The site on this viral C-type lysozyme inhibitor domain-containing protein posed a mixed chemical problem: greasy aromatic and aliphatic side chains lay next to acidic and polar ones, across both strands and loops. A binder had to cover the former without stranding the latter. All structures and outcomes here came from computation, not from measurement.

Target sequence: MKYLLIIATLFSTQAMATDMVCSADGFQTVFKVDGNTLIDTNEHVVAEEISTGKFMAQDQFGEVVYTIHGNKIVMQFSGVIKEYNCK

Starting nanobody (VHH): EVQLVESGGGLVQPGGSLRLSCAASGSISNIIRMAWYRQAPGKGRELVAGIRSFGIKVYADSVKGRFTISRDNAKNTLYLQMNSLRPEDTAVYYCAFLIRGASIDDAYEYWGQGTLVTVSS

A model of the two together, with the target as the first chain:
Amino acid sequence: MKYLLIIATLFSTQAMATDMVCSADGFQTVFKVDGNTLIDTNEHVVAEEISTGKFMAQDQFGEVVYTIHGNKIVMQFSGVIKEYNCK
Amino acid sequence: EVQLVESGGGLVQPGGSLRLSCAASGSISNIIRMAWYRQAPGKGRELVAGIRSFGIKVYADSVKGRFTISRDNAKNTLYLQMNSLRPEDTAVYYCAFLIRGASIDDAYEYWGQGTLVTVSS
């Protein structure tokens, strides 16, 4: 389920990590997308891909889902939806 | 280094109220999450309530409608207002902060020492 950034130990020659600098409601984060993993660095959340462009993590605070739509990432958590705009 | 100090625990009758406080010392500008946990005798530690980014608050089902988590950024203090207390709320209550480190992969979890809440006649 949750996991480490083991991708750094795999030669990143396959899927290069993509850092997306994103903001929503004045709140900023960097999403690191590498293969089947999305990391919300500000929230310290590691999410696994569950379908194309959709990533899910579960922790003590609940289930969080991130969906990538072009230059936007939509976060869903506890019935709250936040849309990040990414550069 | 962050130190967390809980207060406000005690003995209270069923139906009563208590307000727990958790004062944080040191730098707290990079807090990822703040939470109250509890541990009853013979049980594992469980999340009671938490605050994360965007001010999103979460509650254990057993306390929804009775407990309220809040923070005072000016005082670096986390609160738990506990109303309509029941005997099953008896536990040691801990506050915990998850704080981001210097690098993106570093986060540190800090815990208070705990404050005992006893709900009995």

Numbering runs sequentially along each chain, without an antibody scheme. Each mutant was compared with the parent sequence, meaning the best design up to that point.

## F54G

Here F54G in CDR2 was examined, and predicted binding was diminished. Binder F54 had lain against target A24, D25, F27, M75, K82 and Y84. Glycine offered nothing to cover that partly hydrophobic patch, which may explain why no reliable pose emerged.

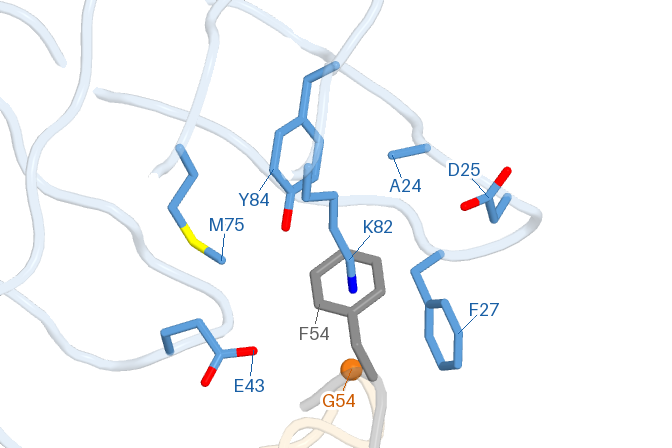
F54G near target F27, M75, K82 and Y84, with the old side chain gray, the new one orange and target residues blue. In every panel, a dashed line is a polar contact in that particular model; the text goes by what most predictions agree on, which may be fewer bonds.

## I99F

I99F yielded a binder predicted to grip about as firmly as the parent sequence. Neither side chain at this CDR3 position made lasting contact with the target, and the swap was not kept.

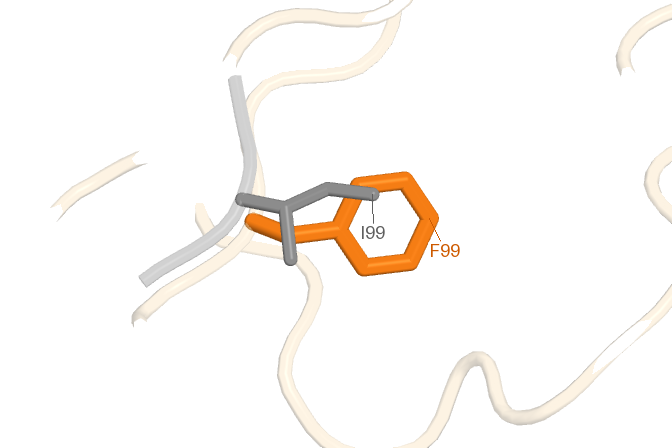
I99F, with no target residue close enough to be drawn.

## I51F, F54Y and V58T

With I51F, F54Y and V58T in CDR2, the modelled association deteriorated. Binder I51 had only grazed target F61, while F54 covered the patch around F27 and V58 rested on F61 and F77. Adding hydroxyls to nonpolar contacts may have hurt, as may the bulk at 51, but the pose was uncertain and no swap could be singled out.

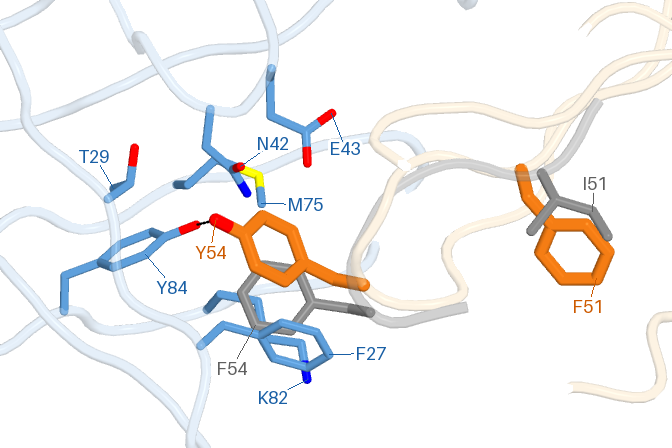
F54Y and I51F near target F27, E43, M75 and Y84.

## G50D, R52A and D105N

Three swaps were made: G50D, R52A and D105N. The predicted outcome was a steep decline, with no dependable pose. Binder R52 had formed a salt bridge with target E43 and leaned on F77, whereas G50 and D105 only brushed F61 and H44, respectively. Removing a positive charge and adding a negative one plausibly suited this acidic neighbourhood poorly.

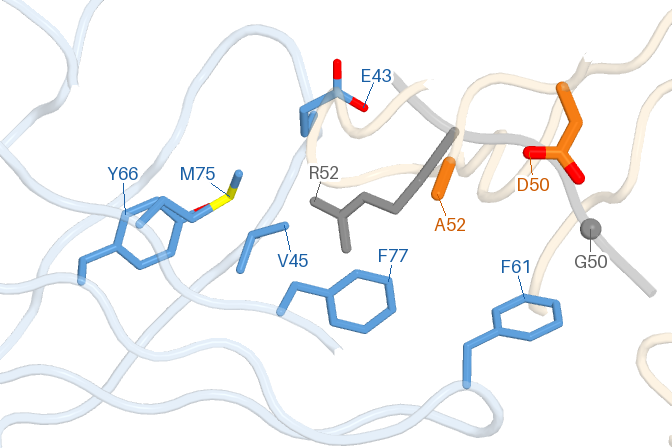
R52A and G50D near target E43, F61 and F77.

## M34V, D105V and D106S

Here M34V, D105V and D106S were examined, and predicted binding was greatly enhanced. Both CDR3 aspartates had merely skimmed target H44. Now binder V105 packed against target I7 and K32 and made a backbone hydrogen bond with I7, while S106 lightly touched L4 to I6 and H44. Binder A107 paired with the backbone of target L5, and binder E1 and Y108 reached target K2.

Shedding two charges probably let CDR3 lie along the target's hydrophobic N-terminal stretch. Position 34 in CDR1 grazed target F61 as before, though the swaps' contributions were not separated. This mutant became the parent sequence.

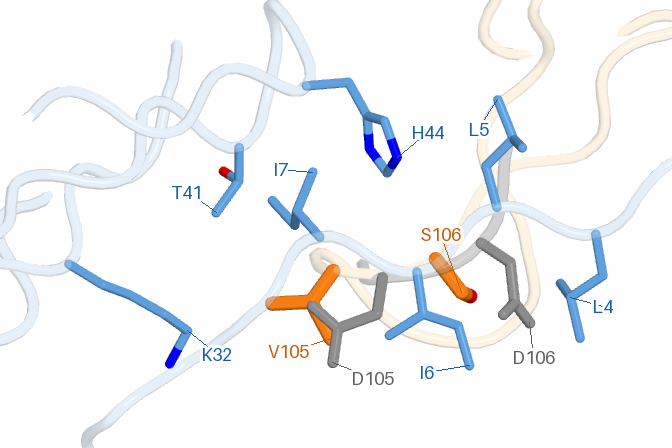
D105V and D106S near target L4 to I7, K32 and H44.

## S53T, I56E and A107L

S53T, I56E and A107L yielded a binder predicted to grip far less firmly, without a settled pose. Binder S53 had hydrogen-bonded to target E43, I56 had packed on F77 and V80, and A107 had met L5 and H44. A carboxylate facing nonpolar side chains was one likely cost, though either added bulk could also have mattered.

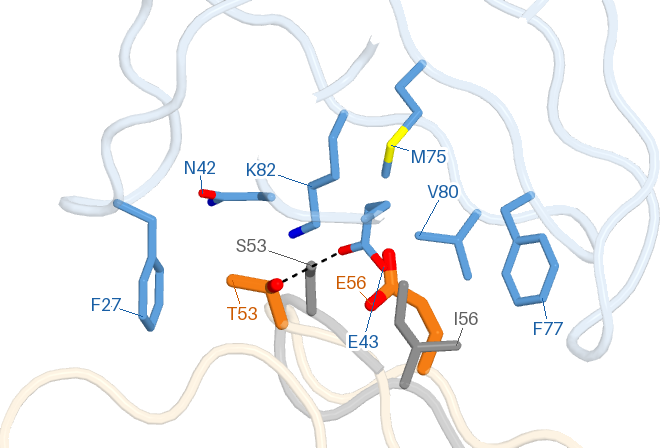
I56E and S53T near target E43, F77 and V80.

## Y110A

With Y110A in CDR3, the modelled association weakened. The tyrosine had rested on target K2, which alanine did not reach. Binder Y37 gained contact with target Q60, but the E1 salt bridge to K2 and the V105 backbone bond to I7 disappeared. The ring may have helped hold the target's N-terminus in place.

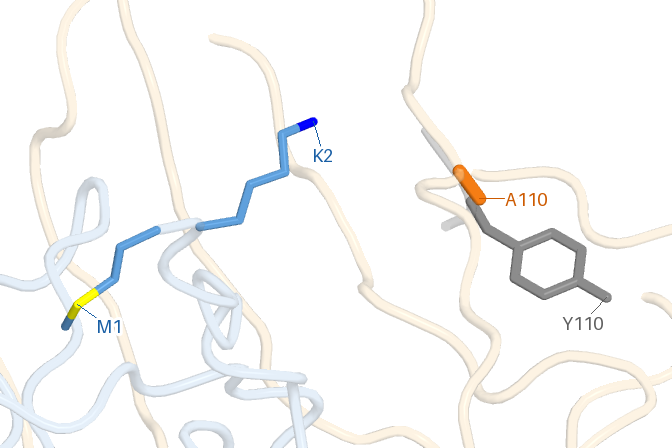
Y110A near target M1 and K2.

## I56Y

The swap I56Y was made in CDR2, and the predicted outcome was a decline. Tyrosine kept the packing on target F77 and V80 and added S78, including a hydrogen bond to its backbone. However, binder F54 left target A24 and D25, and L47 left Q60. The larger ring seemed to win local contacts by unsettling others.

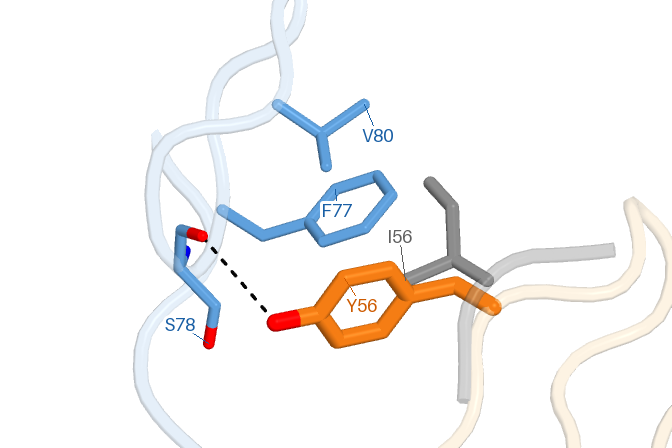
I56Y near target F77, S78 and V80.

## G50D

Here G50D was examined alone, and predicted binding was sharply diminished, with no reliable pose. The CDR2 glycine had sat just beside target F61, where a charged side chain probably lacked both room and solvation. This swap could therefore have sufficed to spoil the earlier triple mutant containing it.

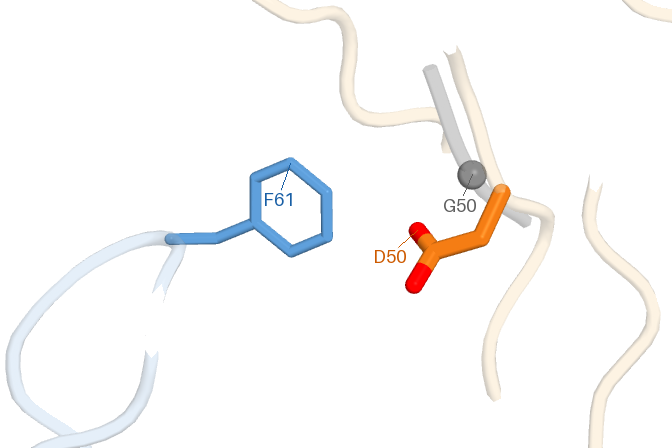
G50D beside target F61.

## L98Q

L98Q yielded a binder expected to grip far less firmly than the parent sequence. The CDR3 leucine had packed against target H44, and the mutant found no convincing pose. Glutamine is similar in size but polar, suggesting that the position needed hydrophobic character.

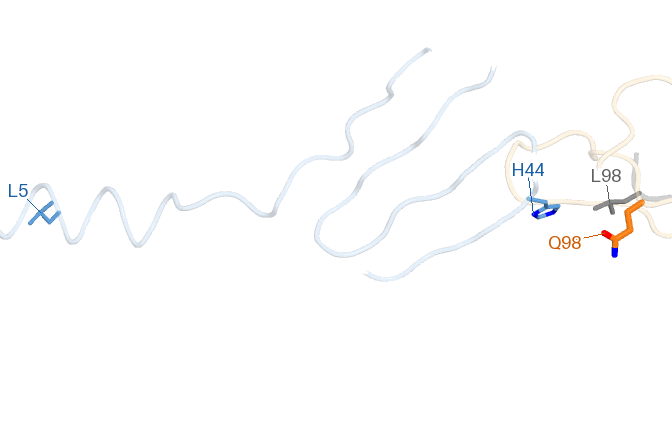
L98Q near target L5 and H44.

## I56L

With I56L, the modelled association deteriorated. Leucine still met target F77 and V80, but, as with tyrosine, binder F54 lost A24 and D25 and L47 lost Q60. Hydrophobicity alone was apparently not enough, and isoleucine's branching near the backbone may have set the fit of CDR2.

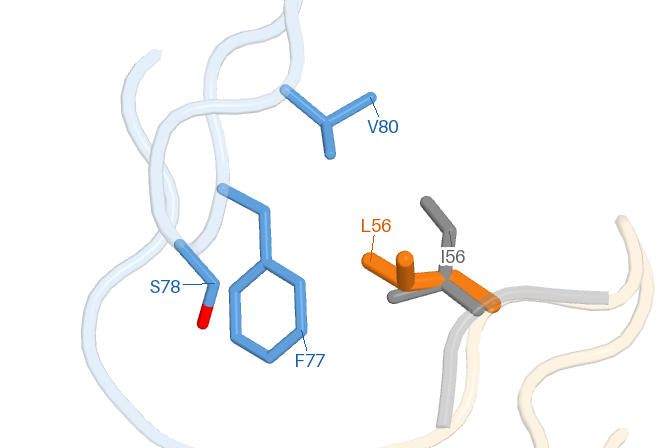
I56L near target F77, S78 and V80.

## S53G

The swap S53G was made, and the predicted outcome was essentially no change. Serine had hydrogen-bonded to target E43, and glycine did so through its backbone, so the hydroxyl appeared dispensable. The parent sequence was retained.

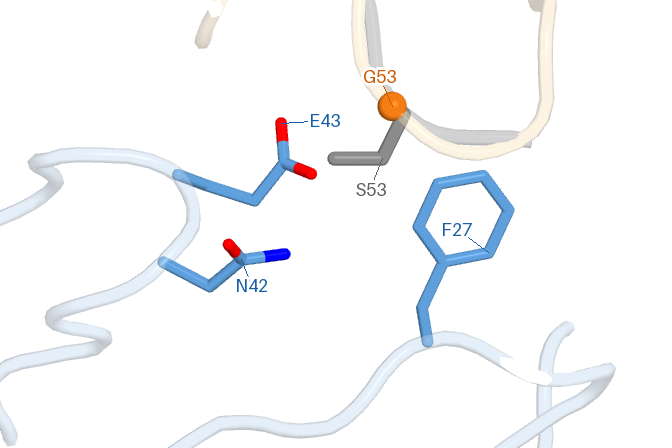
S53G near target F27, N42 and E43.

## I32N

Here I32N in CDR1 was examined, and predicted binding was greatly diminished. Isoleucine had packed on target E43 and H44, whereas asparagine turned to N42 and hydrogen-bonded to its backbone. The pose shifted, and binder I104 and V105 lost their packing on target V30 and backbone bond to I7, respectively. The new polar contact seemed a poor substitute for nonpolar cover of this loop.

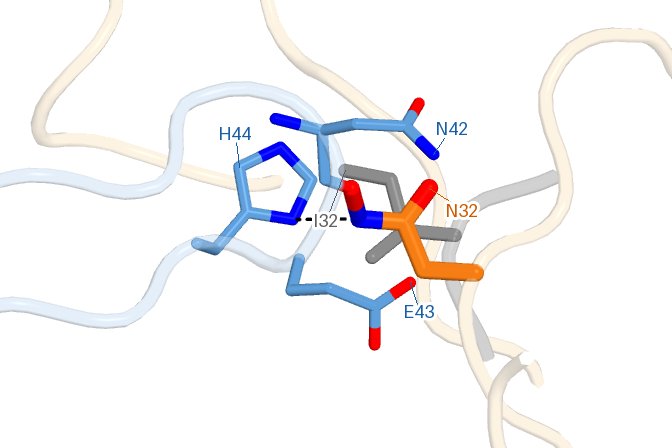
I32N near target N42, E43 and H44.

## R52H, S53D and R100K

R52H, S53D and R100K yielded a binder predicted to grip far less firmly, with no trustworthy pose. Binder R52 had paired with target E43 and packed on F61 and F77, S53 had also bonded to E43, and R100 had bonded to T41 and N42. Weakening the positive charge while placing an aspartate beside E43 probably caused repulsion, although the lysine may have contributed to the loss.

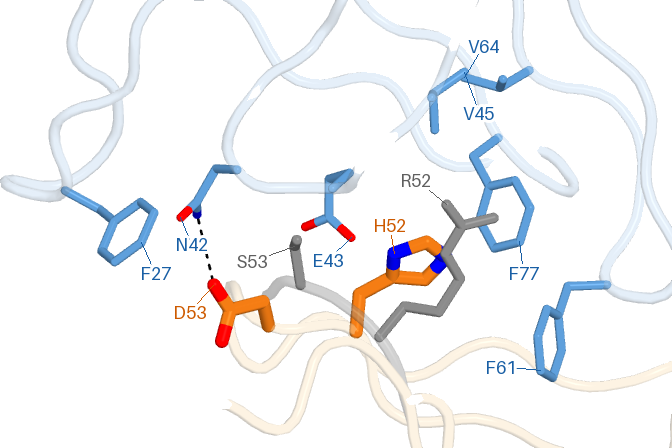
R52H and S53D near target E43, F61 and F77.

## S53V, V105D and S106D

With S53V, V105D and S106D, the modelled association deteriorated markedly. Binder V53 packed on target F27, E43 and M75 but lost serine's hydrogen bond. The restored D105 formed a salt bridge with target K32 in place of valine's contacts with I7, and D106 made no lasting contact. The ion pair did not rescue the mutant, but blame could not be apportioned.

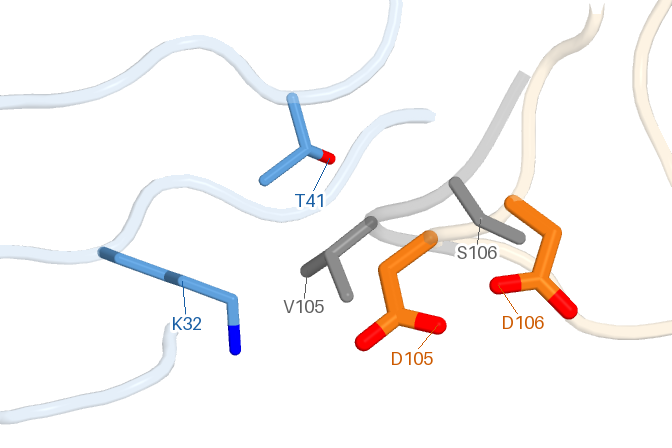
V105D and S106D near target K32 and T41, with the old binder laid onto the new pose.

## I56S

The swap I56S was made, and the predicted outcome was a large decline. No dependable pose remained. Serine was presumably too small and polar to cover target F77 and V80, in keeping with a position that needed a closely fitting hydrophobic group.

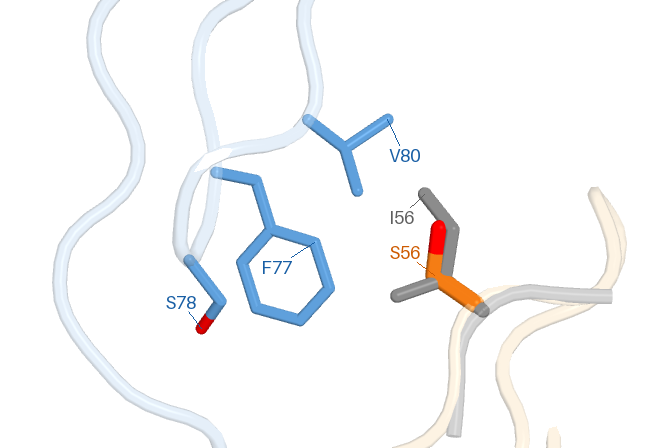
I56S near target F77, S78 and V80.

## S106G

Here S106G was examined, and predicted binding was much diminished. Serine's own contacts, with target L4 to I6 and H44, had been too faint to explain this. Yet with glycine, neighbouring binder V105 stopped packing on target I7 and K32, so added flexibility may have loosened CDR3.

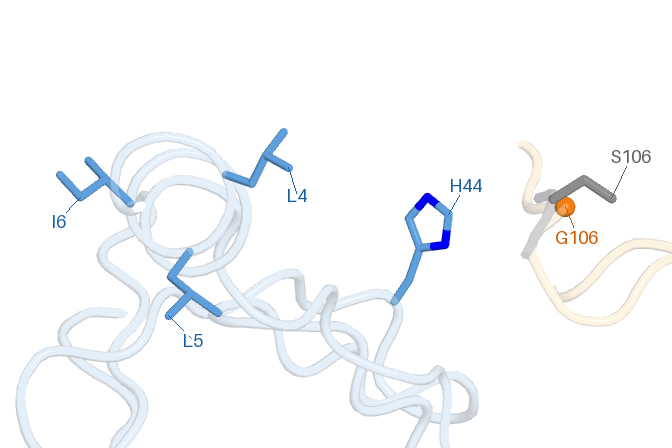
S106G near target L4, L5, I6 and H44.

## N30G, V105D and S106D

N30G, V105D and S106D yielded a binder predicted to grip less firmly. Position 30 in CDR1 made no steady contact either way. Again binder D105 traded target I7 for a salt bridge with K32, D106 stayed clear, and I104 lost its packing on K32. Both mutants that restored the aspartates kept V34 and fell behind, suggesting that the earlier gain came mainly from CDR3, though each carried another swap.

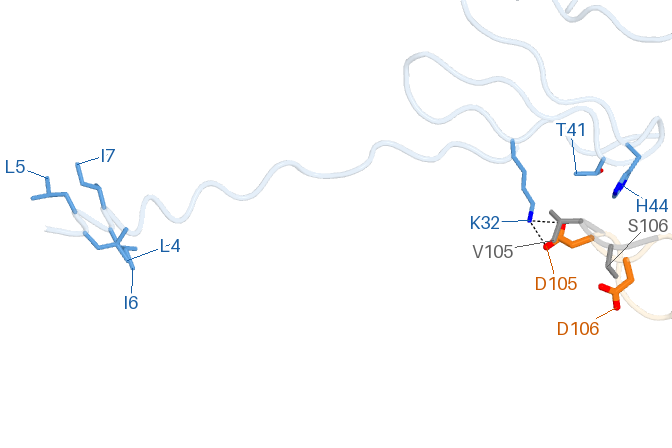
V105D and S106D near target L4 to I7, K32 and H44.

## L98F

With L98F, the modelled association improved. Leucine had packed on target H44, whereas phenylalanine lay against Q60, and the pose shifted. Binder R33 gained salt bridges with target E43 and D59, while E1 lost K2, L47 lost Q60 and F54 lost A24. Unlike glutamine, the ring preserved hydrophobic character, and its bulk may have seated the binder better against the acidic residues. This swap was kept.

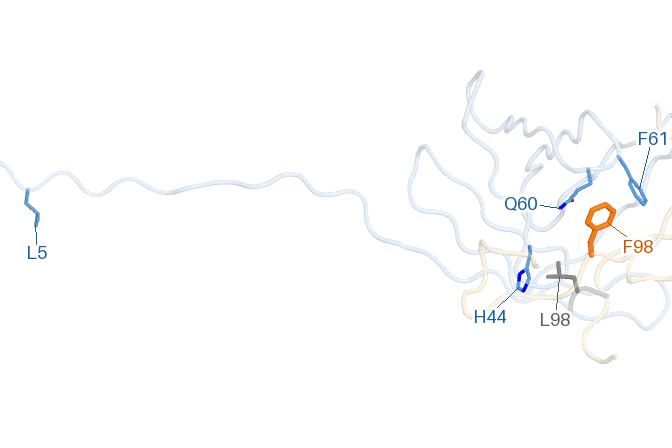
L98F near target L5, H44, Q60 and F61.

## The resulting design

The best design carried M34V, L98F, D105V and D106S. It was predicted to bind far better than the start, with a confidently modelled interface.

Final sequence: EVQLVESGGGLVQPGGSLRLSCAASGSISNIIRVAWYRQAPGKGRELVAGIRSFGIKVYADSVKGRFTISRDNAKNTLYLQMNSLRPEDTAVYYCAFFIRGASIVSAYEYWGQGTLVTVSS

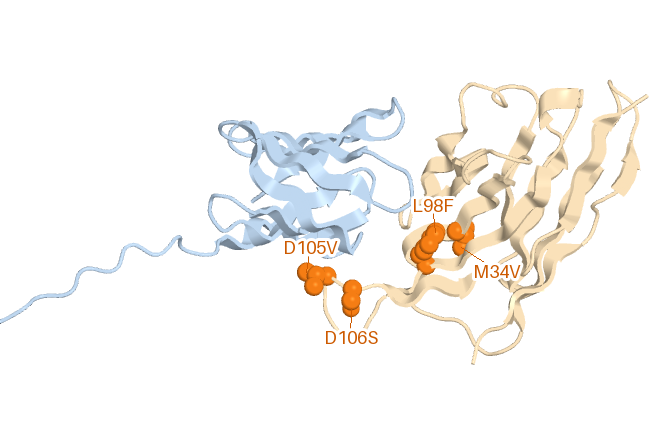
The whole complex, with the target pale blue, the binder pale orange and side chains differing from the start as orange spheres.

## What the target wanted

The predictions favored hydrophobic cover around a charged centre. In the final model, binder R33 and R52 both paired with target E43 and D59. Binder F54 covered target F27, M75, F77 and K82, I56 fitted F77 and V80, and L47 and V58 met F61. Isoleucine beat every alternative tried at 32 and 56, phenylalanine did best at 98, and position 53 accepted serine or glycine.

In CDR3, the predictions favored uncharged V105 and S106. These ended up with V105 on target I39 and V46 and the S106 backbone bonded to H44. The contacts with the target's N-terminus were absent from the final interface, making them a doubtful basis for design.

The swaps to avoid, on these predictions, were acids at 50 or at 105 and 106 together, polar residues at 32, 56 or 98, glycine at 54 or 106, and alanine at 110. A new hydrogen bond or salt bridge was no guarantee of better predicted binding when existing packing was lost.